# Changing a nanobody's interface with a Vibrio acyl-CoA synthetase

The target is an acyl-CoA synthetase from Vibrio, possibly a single domain of it, and the binder is a nanobody of 126 residues. Every structure and outcome here is computed, and none rests on a binding measurement.

Target sequence: MKALITILCMFFAFTATAGERMVQNNKKLYSDTFASKEEAINAGFNMYDSLASANDNQLRWKLNPTGQSVVGHSMNVESAQVRVEEVPVSRGTVEYRAIVDVDFNYRVNEDGR

Starting design: QVQLVESGGGLVQAGDSLRLSCAASGRTFSLNHMAWFRQAPGKEREFVAAISWSRSLKYYADSVRGRFTISKDNAKNTVNLRMNSLKSEDTAIYYCAASEDASFRSIVNPKSDFYWGQGTQVTVSS

Backbone model:
Amino acid sequence: MKALITILCMFFAFTATAGERMVQNNKKLYSDTFASKEEAINAGFNMYDSLASANDNQLRWKLNPTGQSVVGHSMNVESAQVRVEEVPVSRGTVEYRAIVDVDFNYRVNEDGR
Amino acid sequence: QVQLVESGGGLVQAGDSLRLSCAASGRTFSLNHMAWFRQAPGKEREFVAAISWSRSLKYYADSVRGRFTISKDNAKNTVNLRMNSLKSEDTAIYYCAASEDASFRSIVNPKSDFYWGQGTQVTVSS
């Protein structure tokens, strides 16, 4: 009886680890608006450079997959693309902003909600 | 100093796939980006794809996005370009490039600090 309970606890301890699964995700990051397209393009590539040089904490902060229990140091950016859009700010006036479209992946703890 | 050597070019039919490789040697630890450019006869050299060294973050020209894939091999200092669904418009000399500049803007508009390979010909016939 005690030996069986002890073995069960040992087996349970070895088999009770939290599961992980890979998640693929996409996020659009937006710049401020600017009067010129060139300023928006510059902002977009500055945001790209920030992703390319980000450490794990910075990536977690920038991409922030809310409502998920993300495994530490598991964030990977796969690709990013920069485009510029017009934003009407008043009648007859447009500004421009960059959109950085980011594809990334990470692992989540299924049991660690 | 960094040396770049391309391989994998050739003659293929439209719709085919091709894989280019670029081996980097020398002081490769100083690189921040590697890229592919191409130049068709009578045209200016144009950007194709880039990959950042530290994060393997990828960027594609619109004309190839969804068809081409840039990647780093498990073998160190090699960058590949897998080209699917090739079109006659993809016919060009493909150049491997590398930059020590941390700013990605210098990749898409290359100036003085790039290392270049000798190029490999890709010809796509109908």
């Amino acid at each position: 009886m005690k030996a069986l309970i002890t073995i069960l606890c040992m087996f349970f301890a070895f088999t009770a680890t939290a599961g992980e699964r890979m998640v693929q995700n996409n996020k659009k990051l937006y710049s401020d608006t600017f009067a010129s397209k060139e300023e928006a393009i510059n902002a977009g590539f500055n945001m790209y450079d920030s992703l390319a040089s980000a450490n794990d904490n910075q990536l977690r902060w920038k991409l922030n997959p809310t409502g998920q229990s993300v495994v530490g140091h598991s964030m990977n950016v796969e690709s990013a693309q920069v485009r510029v859009e017009e934003v009407p700010v008043s009648r007859g006036t447009v500004e421009y902003r960059a959109i950085v479209d980011v594809d990334f992946n990470y692992r989540v703890n299924e049991d660690g909600r | 100093q960094v040396q770049l050597v391309e391989s994998g070019g050739g003659l293929v039919q439209a719709g085919d796939s091709l894989r280019l490789s670029c081996a980097a040697s020398g002081r490769t630890f100083s690189l921040n980006h590697m890229a592919w450019f191409r130049q068709a006869p009578g045209k200016e050299r144009e950007f194709v794809a880039a990959i950042s060294w530290s994060r393997s973050l990828k960027y594609y020209a619109d004309s190839v996005r969804g068809r081409f894939t840039i990647s780093k091999d498990n073998a160190k200092n090699t960058v590949n370009l897998r080209m699917n669904s090739l079109k006659s418009e993809d016919t060009a000399i493909y150049y491997c490039a590398a930059s020590e500049d941390a700013s990605f803007r210098s990749i898409v508009n290359p100036k003085s600090d790039f290392y270049w390979g000798q190029g490999t010909q890709v010809t796509v016939s109908s």

Residues are numbered sequentially along each chain, without an antibody numbering scheme. The starting design lies across a target helix bearing F45, Y48 and A52 and a strand running from V77 to V82. In the binder's CDR2, S54 and R55 meet the end of the helix, K58 pairs with the strand, and L57 and Y59 touch both. Binder framework residues Y60 and R65 hydrogen-bond to target Q81, while F104 and R105 of CDR3 rest against the helix. Each candidate is made from, and compared with, the best design so far, called the working design.

1. With K58Y, the candidate is predicted to bind far worse. Binder K58 forms backbone hydrogen bonds with target E78 and A80 and lies against S79, but the tyrosine variant has no reliable placement. Tyrosine could make the same backbone bonds, so they do not explain the loss; its bulk or lack of charge may be responsible.

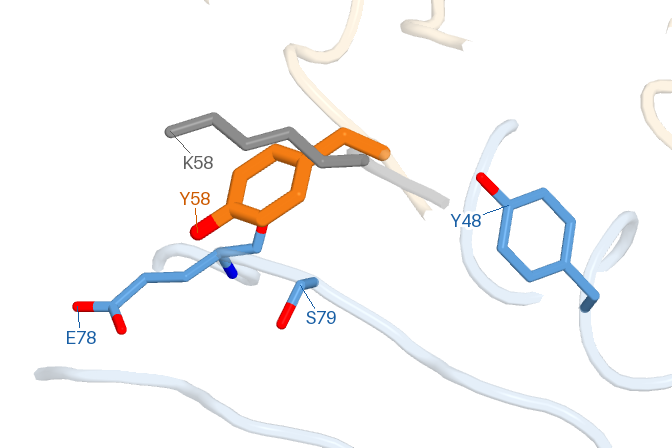
K58Y laid onto the earlier pose near target Y48, E78 and S79, with the old side chain gray, the new one orange and target residues blue. Dashes in these pictures mark polar contacts in a single prediction; the description keeps to bonds found in a majority of the models.

2. R55K leaves predicted affinity about the same. Like arginine, the lysine touches target A52 and hydrogen-bonds to the backbone of A54. It gives up a salt bridge with target D56 and gains contact with V77, plausibly an even trade. The working design keeps arginine.

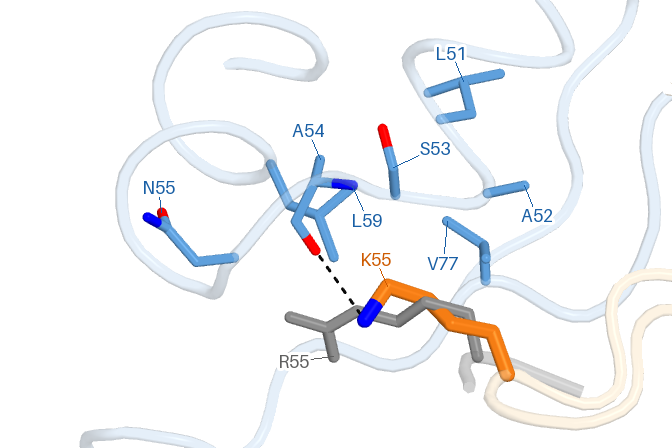
R55K beside target A52, A54 and V77.

3. Y59H ranks far lower. Binder Y59 spans helix and strand, touching target F45, Y48, Q81 and V82, whereas with histidine the complex cannot be modelled with confidence. A smaller, more polar ring probably suits this largely hydrophobic patch poorly.

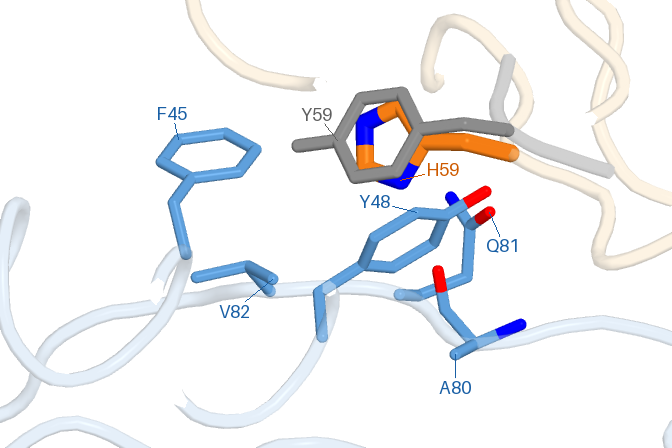
Y59H among target F45, Y48, Q81 and V82.

4. R55F makes a far poorer predicted binder, with no dependable pose. Phenylalanine cannot reproduce the arginine's hydrogen bond to the backbone of target A54 or its salt bridge with D56. Since lysine does without the salt bridge, the likelier problem is replacing a flexible, positively charged donor with a rigid ring.

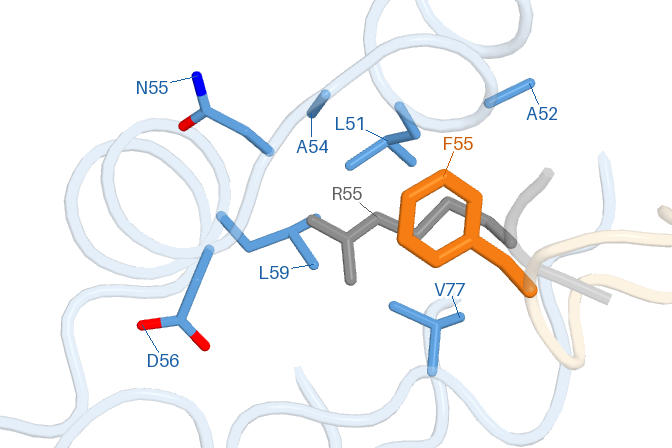
R55F near target A52, A54 and D56.

5. After S54D, the modelled interface deteriorates sharply. Binder S54 hydrogen-bonds to the backbone of target A52, and the aspartate variant finds no convincing position. Backbone carbonyls at the end of a helix carry partial negative charge, so they may repel a carboxylate.

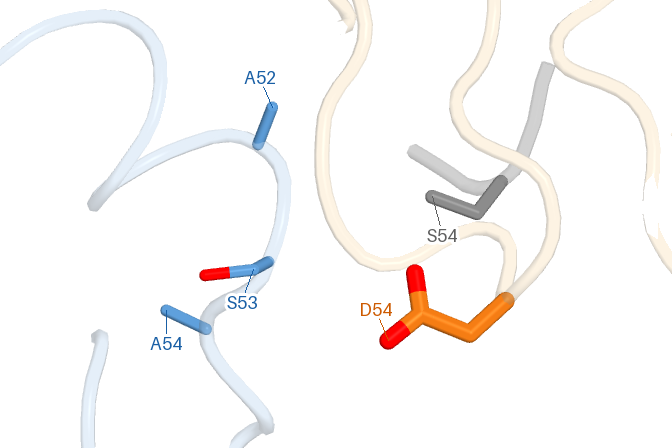
S54D beside target A52, S53 and A54.

6. F114N is predicted to bind better. Neither side chain at this CDR3 position makes steady contact with the target, although binder Y59 now also touches target A80. The contacts do not explain the gain, which might come indirectly through the shape of the loop. N114 enters the working design.

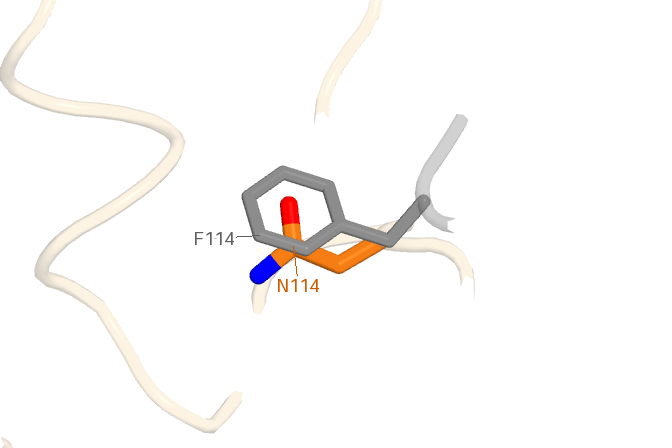
F114N, with no target residue close enough to be drawn.

7. Predicted affinity falls with S52L. Binder S52 only grazes target Y48 and A52, while leucine makes firmer contact with A52, and binder R55 gains a hydrogen bond to that residue's backbone. However, binder L57 loses its backbone hydrogen bond to target Y48 and its contact with L51, and binder Y59 leaves target F45. The larger side chain seems to pry its neighbours off the helix.

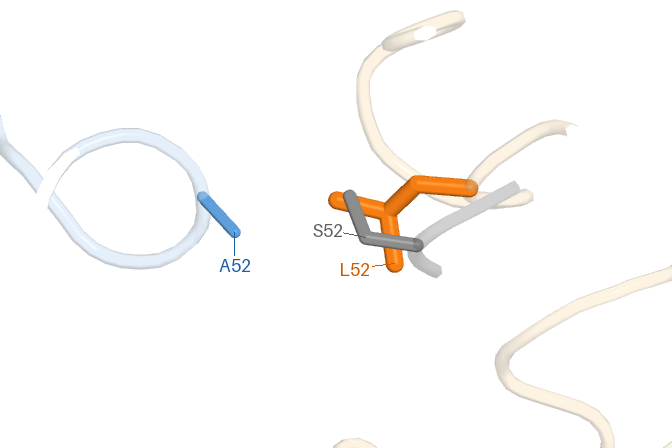
S52L beside target A52.

8. The candidate carrying Y59F ranks far lower, and its placement is uncertain. In the working design, binder Y59 touches target F45, Y48, A80, Q81 and V82 and hydrogen-bonds to the backbone of V82. Phenylalanine keeps the ring but lacks the hydroxyl. Together with the histidine result, this suggests that the site needs both tyrosine's size and its polar tip.

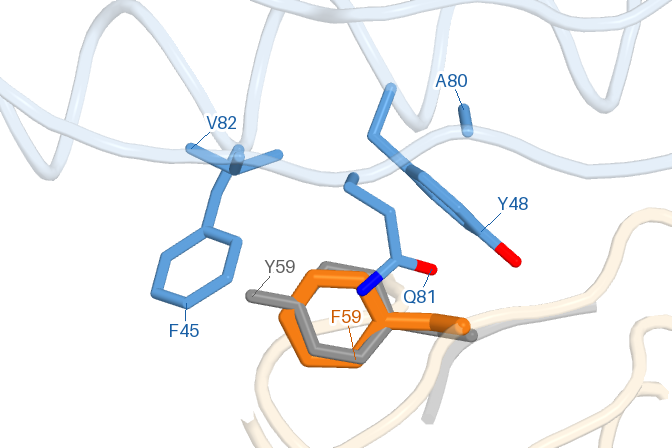
Y59F among target F45, Y48, A80, Q81 and V82.

9. S52V is a poorer predicted binder. Valine sits more firmly against target A52 than serine does, and binder D62 gains a hydrogen bond to target Q81. Yet the backbone bonds from binder L57 to target Y48 and from binder K58 to target E78 disappear. As with leucine, added hydrophobic bulk appears to displace the neighbouring backbone.

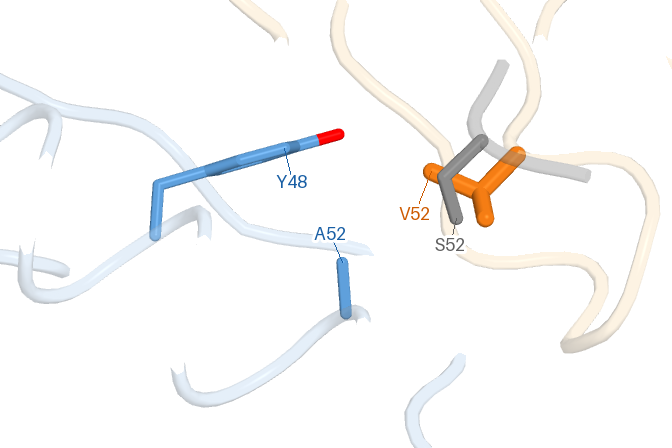
S52V near target Y48 and A52.

10. R55K, now made alongside N114, raises predicted affinity. Lysine drops the arginine's salt bridge with target D56 and contact with L59, keeps its contact with A52 and hydrogen bond to A54, and lies against A54 and V77. The slimmer side chain may fit better, though the contacts do not show why the same change was neutral earlier. Binder Y59 loses its hydrogen bond to target V82, so that bond alone is unlikely to explain the Y59F result. K55 is carried forward.

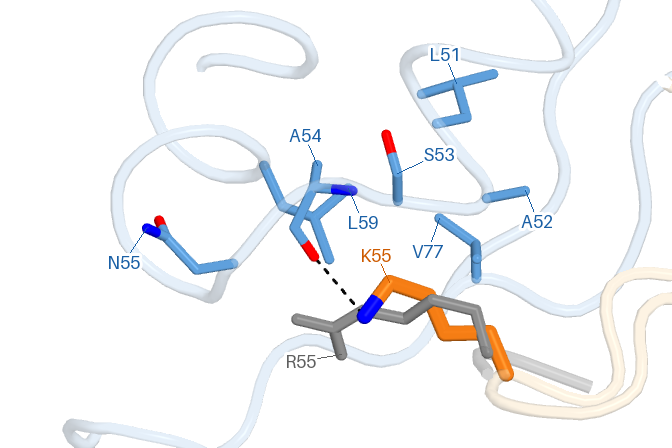
R55K near target A52, A54, L59 and V77.

11. L57Y is predicted to bind far worse and yields no trustworthy pose. Binder L57 nestles between helix and strand, against target Y48, L51, A52, V77, S79 and A80, while its backbone hydrogen-bonds to Y48. Tyrosine is probably too long and rigid for this mostly nonpolar pocket.

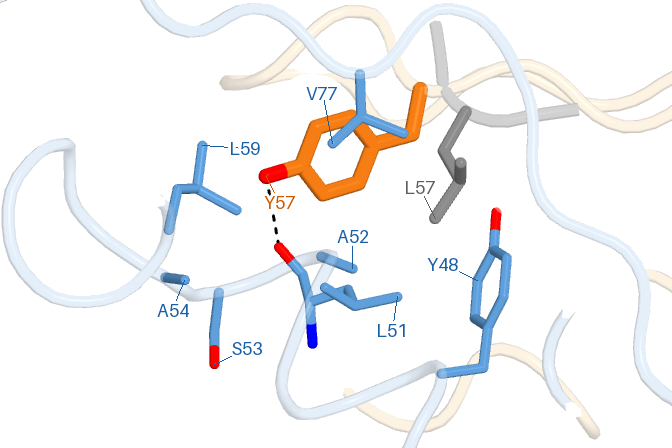
L57Y among target Y48, L51, A52 and V77.

12. With S54P, the modelled interface improves. By this stage binder S54 only brushes target A52, whereas proline rests against target S53. Binder S52 now touches and hydrogen-bonds to target Y48, and binder K55 gains a backbone hydrogen bond with target A52. Proline restricts the backbone and may hold CDR2 in a shape that fits the helix, without the charge that aspartate brought. P54 joins the working design.

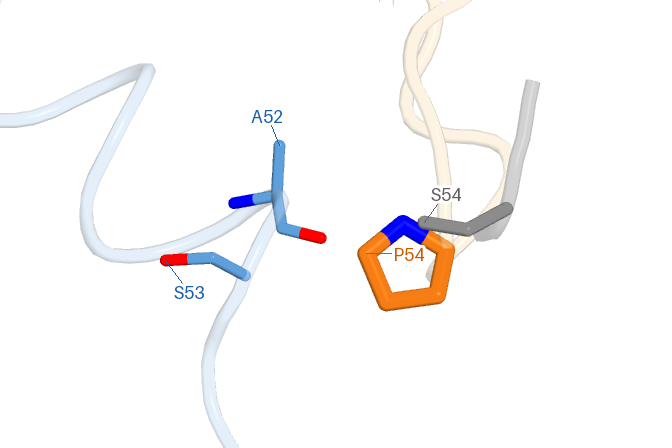
S54P beside target A52 and S53.

13. R105H ranks about level with the working design. Binder R105 lies against target N42 and F45 and hydrogen-bonds to N42, and histidine does the same. Arginine's length and full charge appear dispensable here, but the change brings no clear gain and is not kept.

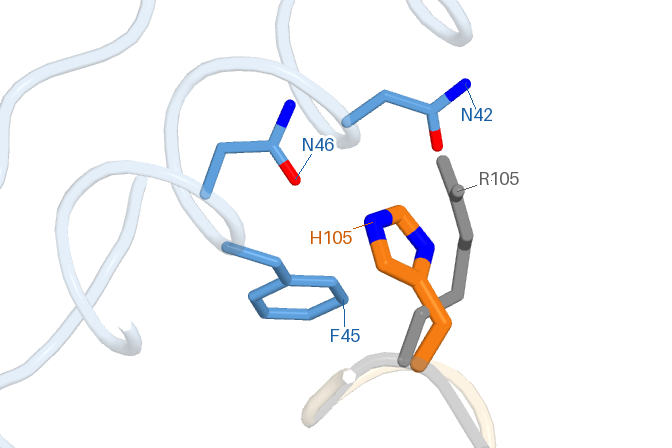
R105H near target N42, F45 and N46.

14. Predicted affinity holds roughly steady with R105Y. Tyrosine keeps the contact with target F45 but no longer touches or hydrogen-bonds to N42. This suggests that the N42 bond adds little, and that covering F45 is a job several side chains can do. Arginine stays.

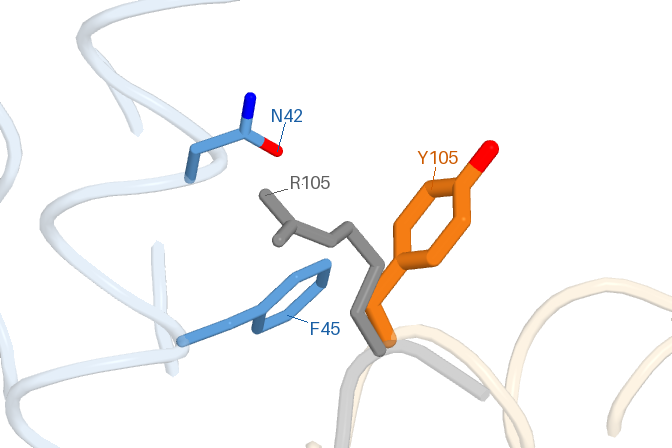
R105Y near target N42 and F45.

15. F104D is a far poorer predicted binder. Binder F104 lies against the rings of target F45 and Y48, and its backbone hydrogen-bonds to D49; the aspartate variant cannot be placed reliably. The change removes an aromatic surface and would bring a negative charge near target D49, and either could be the cause.

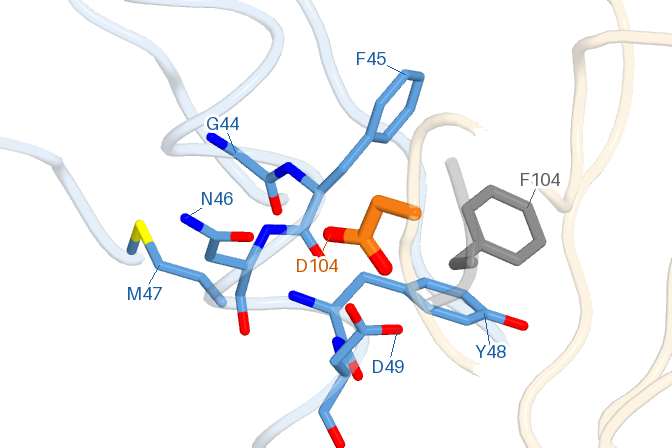
F104D laid onto the earlier pose near target F45, Y48 and D49.

16. The modelled interface deteriorates severely with K58P. The backbone bonds to target E78 and A80 vanish, leaving proline only glancing contact with the strand and Y48. Binder S52 loses its hold on target Y48, and binder K55 its hydrogen bond to A54. New salt bridges, from binder R65 to target D103 and binder R105 to target E38, do not compensate. Proline lacks a backbone NH, which probably breaks the strand pairing and shifts the nanobody.

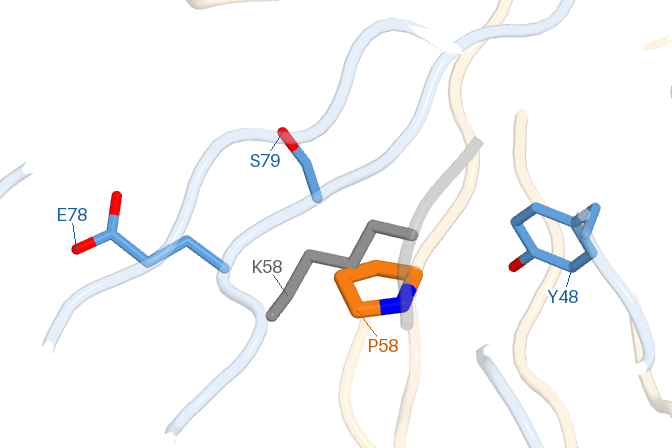
K58P near target Y48, E78 and S79.

17. K111T leaves the ranking essentially unchanged. Neither lysine nor threonine at this CDR3 position makes lasting contact with the target, consistent with the neutral result. The working design retains lysine.

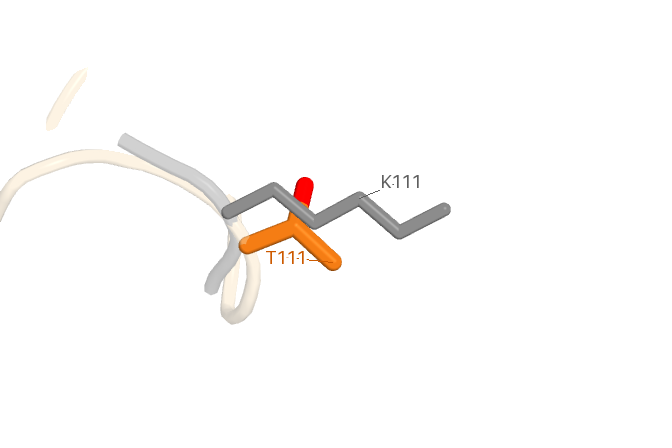
K111T, with no target residue near enough to be drawn.

The best design overall is that of candidate 12, which combines F114N, R55K and S54P. It ranks far higher than the start, and its interface is predicted with confidence. In this model binder Y59 again hydrogen-bonds to the backbone of target V82, and binder V108 also touches target F45.

Final design: QVQLVESGGGLVQAGDSLRLSCAASGRTFSLNHMAWFRQAPGKEREFVAAISWPKSLKYYADSVRGRFTISKDNAKNTVNLRMNSLKSEDTAIYYCAASEDASFRSIVNPKSDNYWGQGTQVTVSS

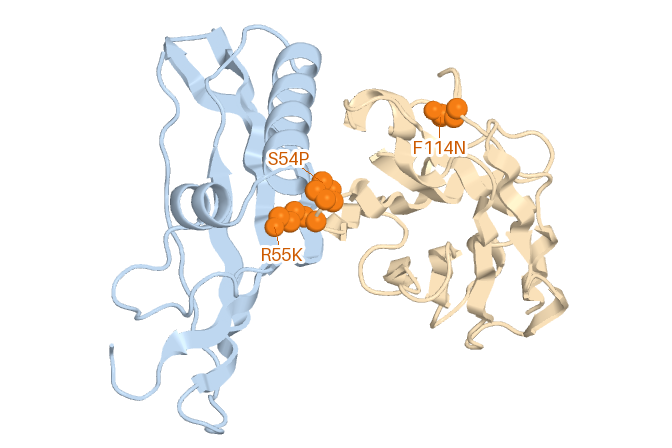
The whole final complex, with the target pale blue, the binder pale orange and the side chains that differ from the start as orange spheres.

The predictions favor a binder that grips the target's helix and strand together, chiefly through binder positions 57, 58, 59 and 104. They favor leucine at 57 for the pocket between the two, lysine at 58 with its backbone paired to target E78 and A80, tyrosine at 59, and phenylalanine at 104 against target F45 and Y48. Toward the end of the helix, they favor a small serine at binder position 52, proline at 54 and a flexible, positive side chain at 55, with lysine ahead once N114 is present. Asparagine at binder position 114 seems to help indirectly, while 105 and 111 tolerate the changes tried.

The same predictions argue against aspartate at binder position 54 or 104, aromatic rings at 55, 57 or 58, proline at 58, and hydrophobic bulk at 52. At 59, even tyrosine's close relatives, histidine and phenylalanine, are predicted to bind far worse.